The starting design is a 115-residue nanobody set against a bacterial DUF3343 domain-containing protein.

Target: MSGSPYAVVLVPSTSHAIRGERALNMAGITSKLIPVPRTISSECGVCLRIAHHDREAVKKALNEARVPIHRIVDV

Starting design: QVQLVESGGGLVQAGGSLRLSCAASGFTDPPLLMYWYRQAPGKEREWVAAIVTINGYAEYADSVKGRFTISRDNAKNTVYLQMNSLKPEDTAVYYCYVNRGRKYWGQGTQVTVSA

Backbone model:
Amino acid sequence: MSGSPYAVVLVPSTSHAIRGERALNMAGITSKLIPVPRTISSECGVCLRIAHHDREAVKKALNEARVPIHRIVDV
Amino acid sequence: QVQLVESGGGLVQAGGSLRLSCAASGFTDPPLLMYWYRQAPGKEREWVAAIVTINGYAEYADSVKGRFTISRDNAKNTVYLQMNSLKPEDTAVYYCYVNRGRKYWGQGTQVTVSA
Repeated sequence: MSGSPYAVVLVPSTSHAIRGERALNMAGITSKLIPVPRTISSECGVCLRIAHHDREAVKKALNEARVPIHRIVDV
Repeated sequence: QVQLVESGGGLVQAGGSLRLSCAASGFTDPPLLMYWYRQAPGKEREWVAAIVTINGYAEYADSVKGRFTISRDNAKNTVYLQMNSLKPEDTAVYYCYVNRGRKYWGQGTQVTVSA
């Protein structure tokens, strides 16, 4: 993590990742769907990349959209 | 320059079919997630379908599930929307959408379904 301004939001499924991206977009929060970094998981999957400073806003928006968060990891 | 170009719209009778295309170009790496949205006259733009391009996983709005199929051709950076059993309620401008942090919208293609 060489000073990256990003974190990734891990969710239980691709379905949750898509719903999450839509929810963040509706809330005006910048996000991007990316493959889960290999340093975090050996499983193929997708996650939501967010700015570090948006962590709390993201948690609130995803909770309101009923998208479970497994964890948020600095990258 | 990044571009999203939709095509395939037109006029069709209720019960008919259309196939829309969205060609993506100018991205430094292919988009992982591509969407279809639509906007009917006087209404808000609404989500229709999404596809994750690396594995083909797709999701649909309830109003189109079972009638519309999203698919992709990764070699061409193109997604398709096969629309079957079309209803007058499906009349709208259909837009391709990609979020890469920056939001990219195509110009849209008109679909008109007559009774």

All structures and outcomes here come from a structural model, and are plausible predictions that no experiment has checked. Residues are numbered sequentially along each chain, without an antibody scheme, and belong to the binder unless marked as the target's.

In CDR1, Leu32 lies on target strand residues Ile34 and Pro35, while Leu33 reaches between helix and strand to touch target Ile18, Glu21 and Leu33. CDR2 covers the helix at target Thr14, Ser15 and Ile18, and framework Trp47 rests on target Arg22. Tyr35 and CDR3's Asn99 both hydrogen-bond to target Glu21. This design is the first parent sequence, and any mutant that improves on its parent replaces it.

## Mutant 1

With Leu33 to Gly and Tyr35 to Leu, the nanobody is predicted to bind worse. The model cannot place it reliably. Glycine removes the side chain spanning helix and strand, and leucine cannot hydrogen-bond to target Glu21, so either loss could matter.

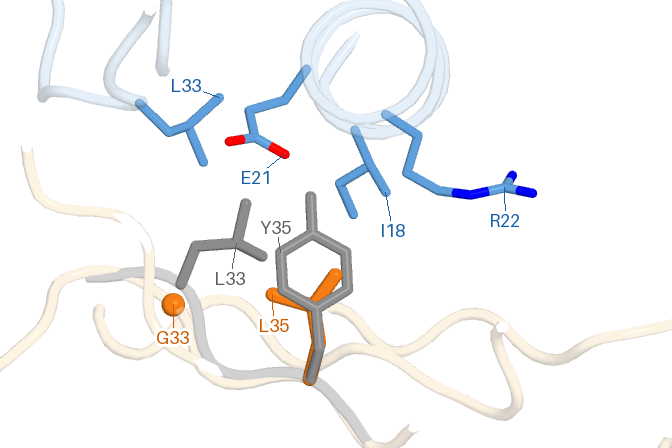
Leu33 to Gly and Tyr35 to Leu, overlaid on the parent's pose near target Ile18, Glu21, Arg22 and Leu33, with old side chains gray, new ones orange and target residues blue. Each close-up shows one of several predicted models, with close polar atoms joined by dashes; only those that persist from model to model count as bonds in the text.

## Mutant 2

Leu32 to Tyr and Leu33 to Val weaken predicted binding. No dependable pose emerges. Tyrosine may be too bulky against target Ile34 and Pro35, or valine too short to reach Leu33's partners.

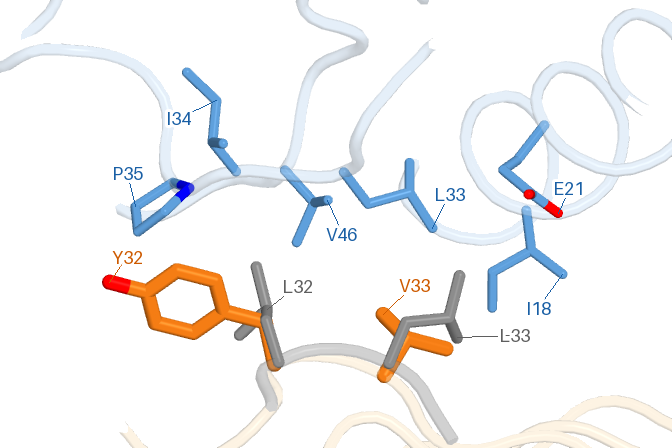
Leu32 to Tyr and Leu33 to Val, near target Ile18, Glu21, Leu33, Ile34 and Pro35.

## Mutant 3

In CDR3, Tyr97 to Asn and Arg100 to Gln make predicted binding far stronger. Arg100 holds a positive charge close to target Lys32, whereas neutral glutamine keeps the contact without the repulsion. That relief may outweigh two lost hydrogen bonds, from Tyr97 to target Asn25 and from Asn99 to the backbone of target Ser31, though Asn97 could also contribute. Both substitutions enter the parent sequence.

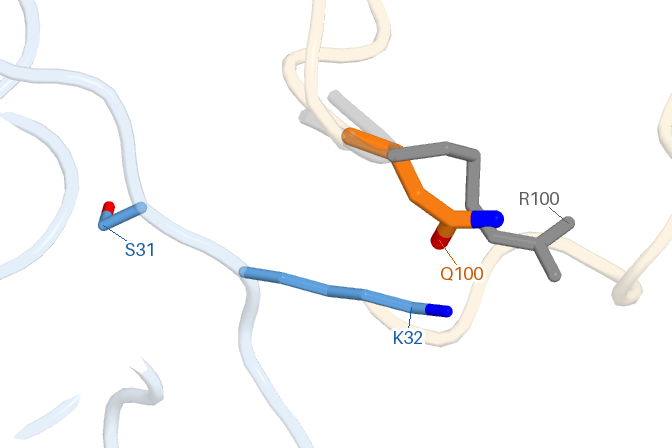
Arg100 to Gln, beside target Ser31 and Lys32.

## Mutant 4

Leu32 to Ile with Glu59 to His is far less likely to bind, by the model, which finds no convincing placement. Isoleucine branches nearer the backbone and may fit the target strand poorly. In CDR2, histidine may fail to replace Glu59's hydrogen bond to target Ser15.

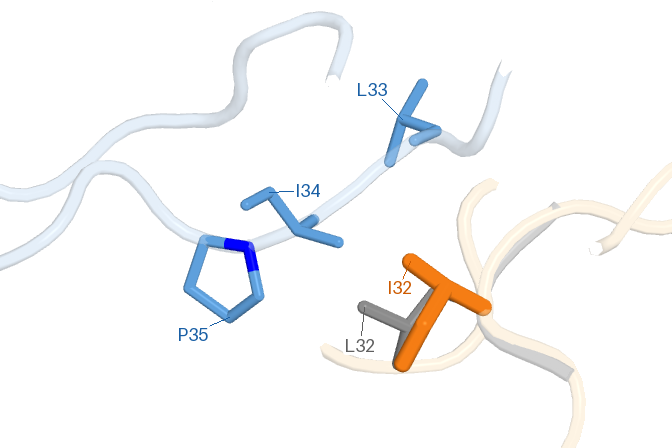
Leu32 to Ile, overlaid on the parent's pose beside target Leu33, Ile34 and Pro35.

## Mutant 5

After Asn99 to Phe and Gly101 to Asp, predicted binding is far weaker. Asp101 gains a salt bridge to target Arg49 and a backbone hydrogen bond to target Ser31. However, Phe99 lies against target Glu21 and Asn25 without asparagine's hydrogen bond, and Ala50 leaves target Ile18. Covering a carboxylate while removing its partner may cost more than the new bonds repay.

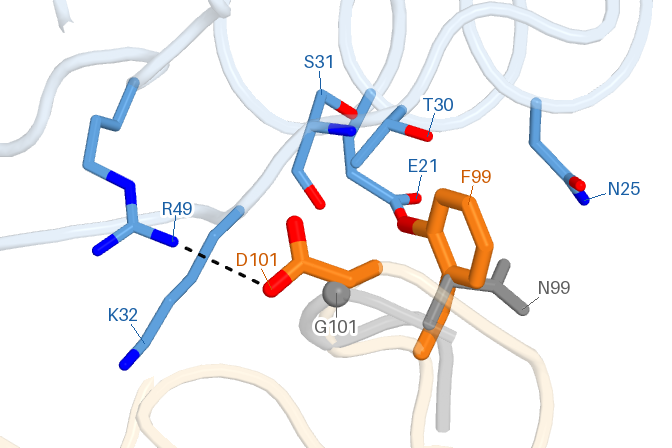
Asn99 to Phe and Gly101 to Asp, among target Glu21, Asn25, Ser31 and Arg49.

## Mutant 6

The mutant carrying Leu33 to Phe and Lys103 to Arg is predicted to bind far worse. Its position on the target is uncertain. Lys103 only grazes target Asn25 and arginine preserves its charge, so crowding by the ring at position 33 seems the likelier cause.

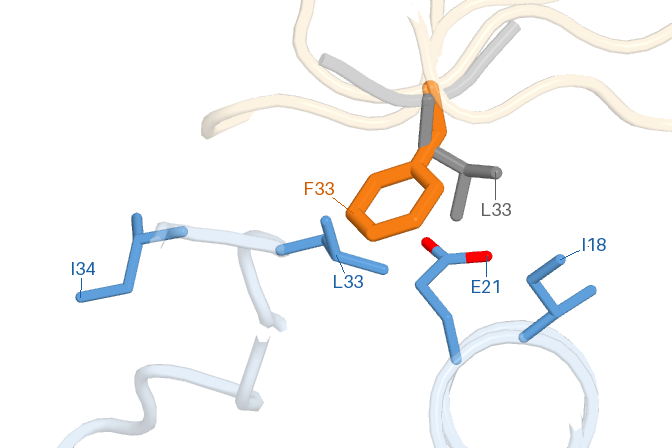
Leu33 to Phe, overlaid on the parent's pose near target Ile18, Glu21, Leu33 and Ile34.

## Mutant 7

Asp29 to Glu and Glu59 to Arg give weaker predicted binding. In CDR1, Glu29 preserves the salt bridge to target Lys32. Arg59 still touches target Ile18 but loses the hydrogen bond to target Ser15, a plausible cost. Val52 gains contact with target Leu33, while the binder's Leu33 loses target Ile18.

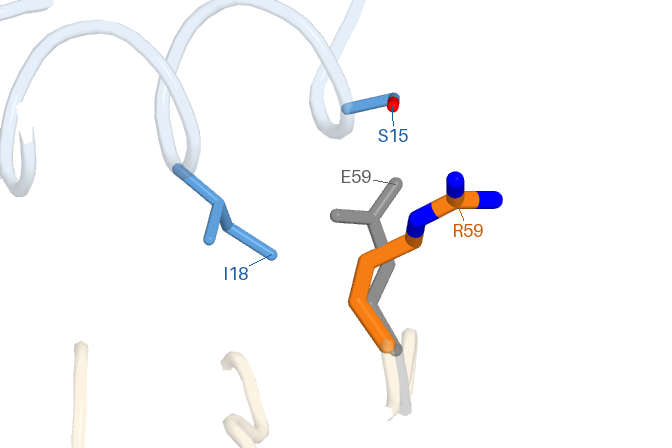
Glu59 to Arg, beside target Ser15 and Ile18.

## Mutant 8

Pairing Asp29 to Glu with Gly101 to Asp strengthens predicted binding, and both are carried forward. The salt bridge to target Lys32 persists, and Asp101 makes no lasting contact. The benefit may be indirect, since Asn99 now touches target Lys32 and hydrogen-bonds to the backbone of target Ser31 and Leu33. The result also points to Phe99 and Arg59 as the likelier liabilities in mutants 5 and 7.

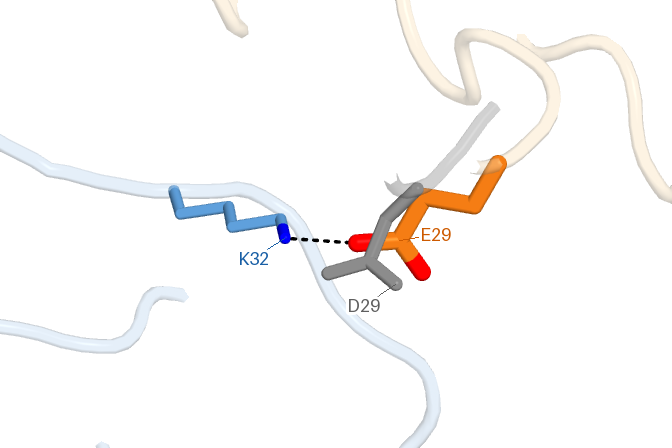
Asp29 to Glu, beside target Lys32.

## Mutant 9

Glu29 to Ala and Leu33 to Ile leave the nanobody far less likely to bind, by the model. It has no well-defined pose. Alanine cannot pair with target Lys32, and isoleucine changes the shape presented between helix and strand. These effects cannot be separated here.

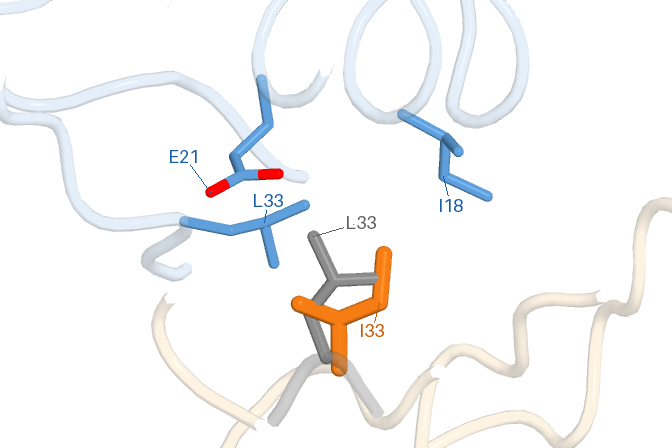
Leu33 to Ile, overlaid on the parent's pose near target Ile18, Glu21 and Leu33.

## Mutant 10

With Tyr35 to Asn and Lys103 to Pro, the design is predicted to bind better and becomes the parent sequence. Asn35 keeps the hydrogen bond to target Glu21 without tyrosine's packing, and Pro103 only brushes target Thr30. Framework Tyr37 and Asn97 gain hydrogen bonds to target Asn25, while Ala50 and Val52 loosen their hold on the helix. The nanobody may be settling differently, trading nonpolar contact for polar bonds.

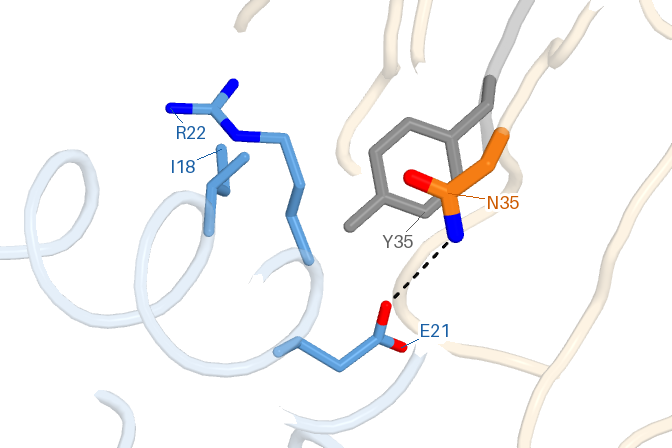
Tyr35 to Asn, near target Ile18, Glu21 and Arg22.

## Mutant 11

Val52 to Leu and Tyr57 to Phe leave predicted binding about the same, so neither is kept. Leu52 remains marginal to the interface. Phe57 covers target Thr14 and Ile18 as tyrosine does and adds target Ser15, suggesting that the hydroxyl is dispensable.

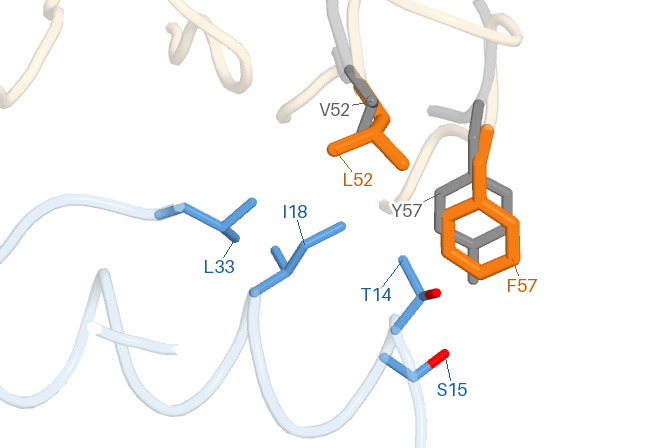
Val52 to Leu and Tyr57 to Phe, near target Thr14, Ser15, Ile18 and Leu33.

## Mutant 12

Predicted binding is far weaker with Tyr57 to Phe and Pro103 to Glu. Val52 regains its helix contacts, but the hydrogen bonds from Asn35 to target Glu21 and Tyr37 to target Asn25 disappear, as does Leu32's contact with target Pro35. Since mutant 11 tolerates Phe57, suspicion falls on Glu103. It scarcely reaches target Asn25, so it may act by disturbing CDR3.

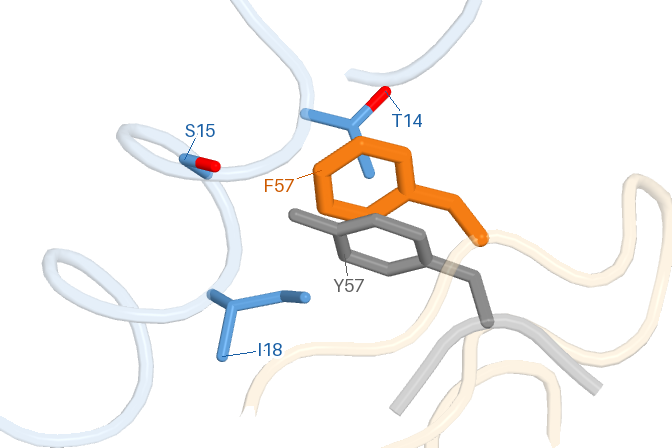
Tyr57 to Phe, beside target Thr14, Ser15 and Ile18.

## Mutant 13

Met34 to Val with Val52 to Leu is predicted to bind about as well as the parent sequence, which stays. Neither side chain at position 34 makes steady contact with the target. Leu52 rests on target Thr14 without evident benefit.

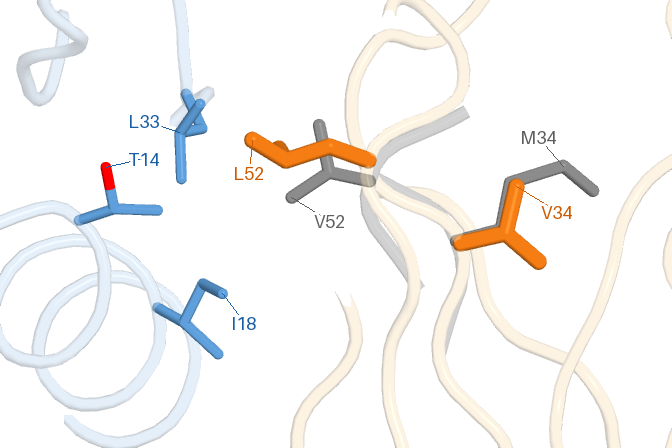
Met34 to Val and Val52 to Leu, with target Thr14, Ile18 and Leu33.

## Mutant 14

Gln100 to Ser and Pro103 to Thr make little difference to predicted binding and are not retained. Both positions only skim the target before and after, which may explain their tolerance of small, neutral replacements.

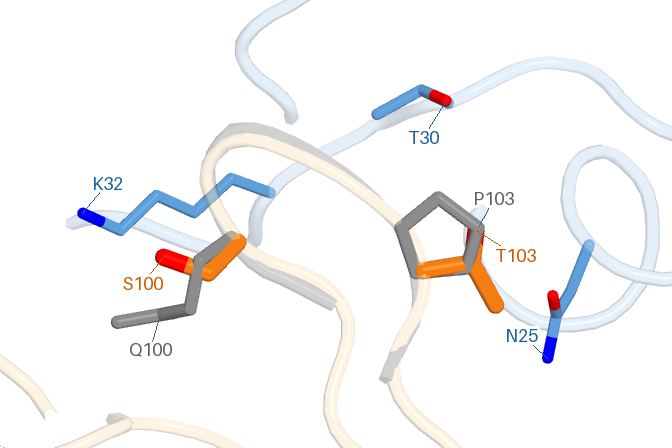
Gln100 to Ser and Pro103 to Thr, near target Asn25, Thr30 and Lys32.

## Mutant 15

Gln100 to Glu and Arg102 to Leu make binding less likely, by the model. Glu100 forms a salt bridge to target Lys32, but Glu29 loses its own, suggesting competition for one lysine. Asp101 gains bonds to target Tyr6 and Arg49, and position 102 stays peripheral. The contacts do not fully explain the decline.

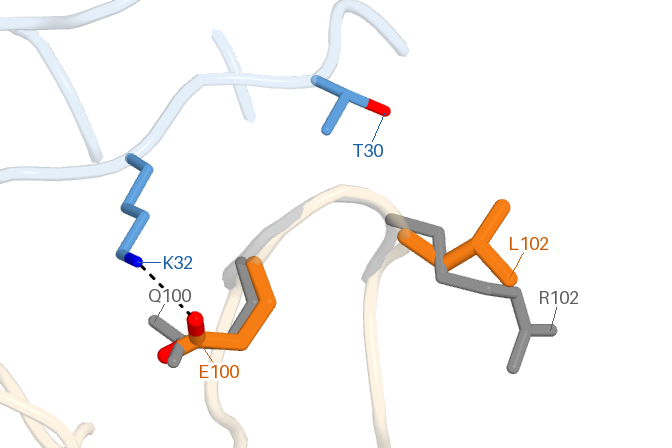
Gln100 to Glu and Arg102 to Leu, beside target Thr30 and Lys32.

## Mutant 16

With Leu33 to Glu and Tyr57 to Pro, the nanobody is predicted to bind far worse. The model settles on no clear pose. Glutamate would put a negative charge beside target Glu21 and two nonpolar side chains, while proline removes the ring covering target Thr14 and Ile18 and may distort CDR2.

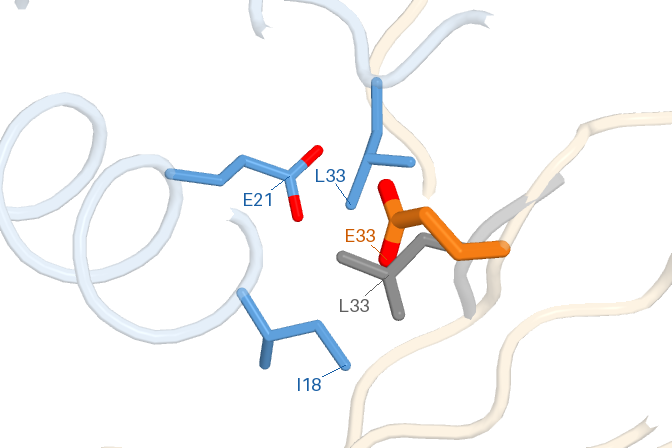
Leu33 to Glu, near target Ile18, Glu21 and Leu33.

## The resulting design

Mutant 10 is the best overall and is predicted to bind far better than the starting design. It carries Asp29 to Glu, Tyr35 to Asn, Tyr97 to Asn, Arg100 to Gln, Gly101 to Asp and Lys103 to Pro.

Final design: QVQLVESGGGLVQAGGSLRLSCAASGFTEPPLLMNWYRQAPGKEREWVAAIVTINGYAEYADSVKGRFTISRDNAKNTVYLQMNSLKPEDTAVYYCNVNQDRPYWGQGTQVTVSA

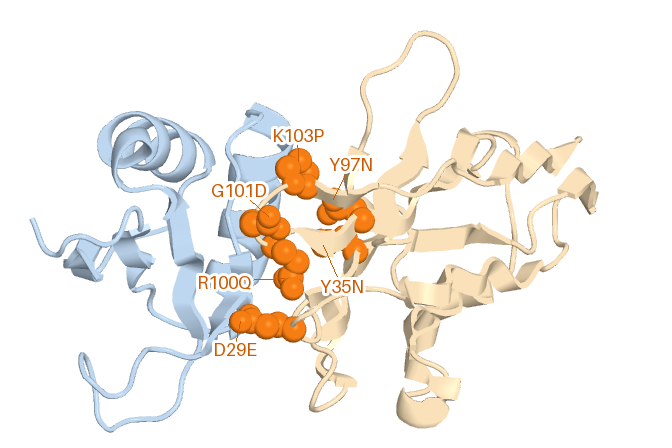
The final complex, with the target pale blue, the binder pale orange and side chains that differ from the start as orange spheres.

The predictions favor a nonpolar center of Leu32 and Leu33 against the target's helix and strand. Every mutant altering either fares worse, although each also carries a second substitution. Beside them, Trp47 rests on target Arg22, and an aromatic ring at position 57 covers target Thr14 and Ile18.

Around this center, the model favors matched polar partners: an acid at position 29 for target Lys32, Glu59 for target Ser15, Asn35 and Asn99 for target Glu21, and Tyr37 and Asn97 for target Asn25. Positions 34 and 52 appear to tolerate conservative changes, and position 100 seems best neutral and polar. The predictions argue against reshaping the central leucines, placing phenylalanine at 99, arginine at 59 or glutamate at 103, and adding a salt bridge at the expense of an existing one.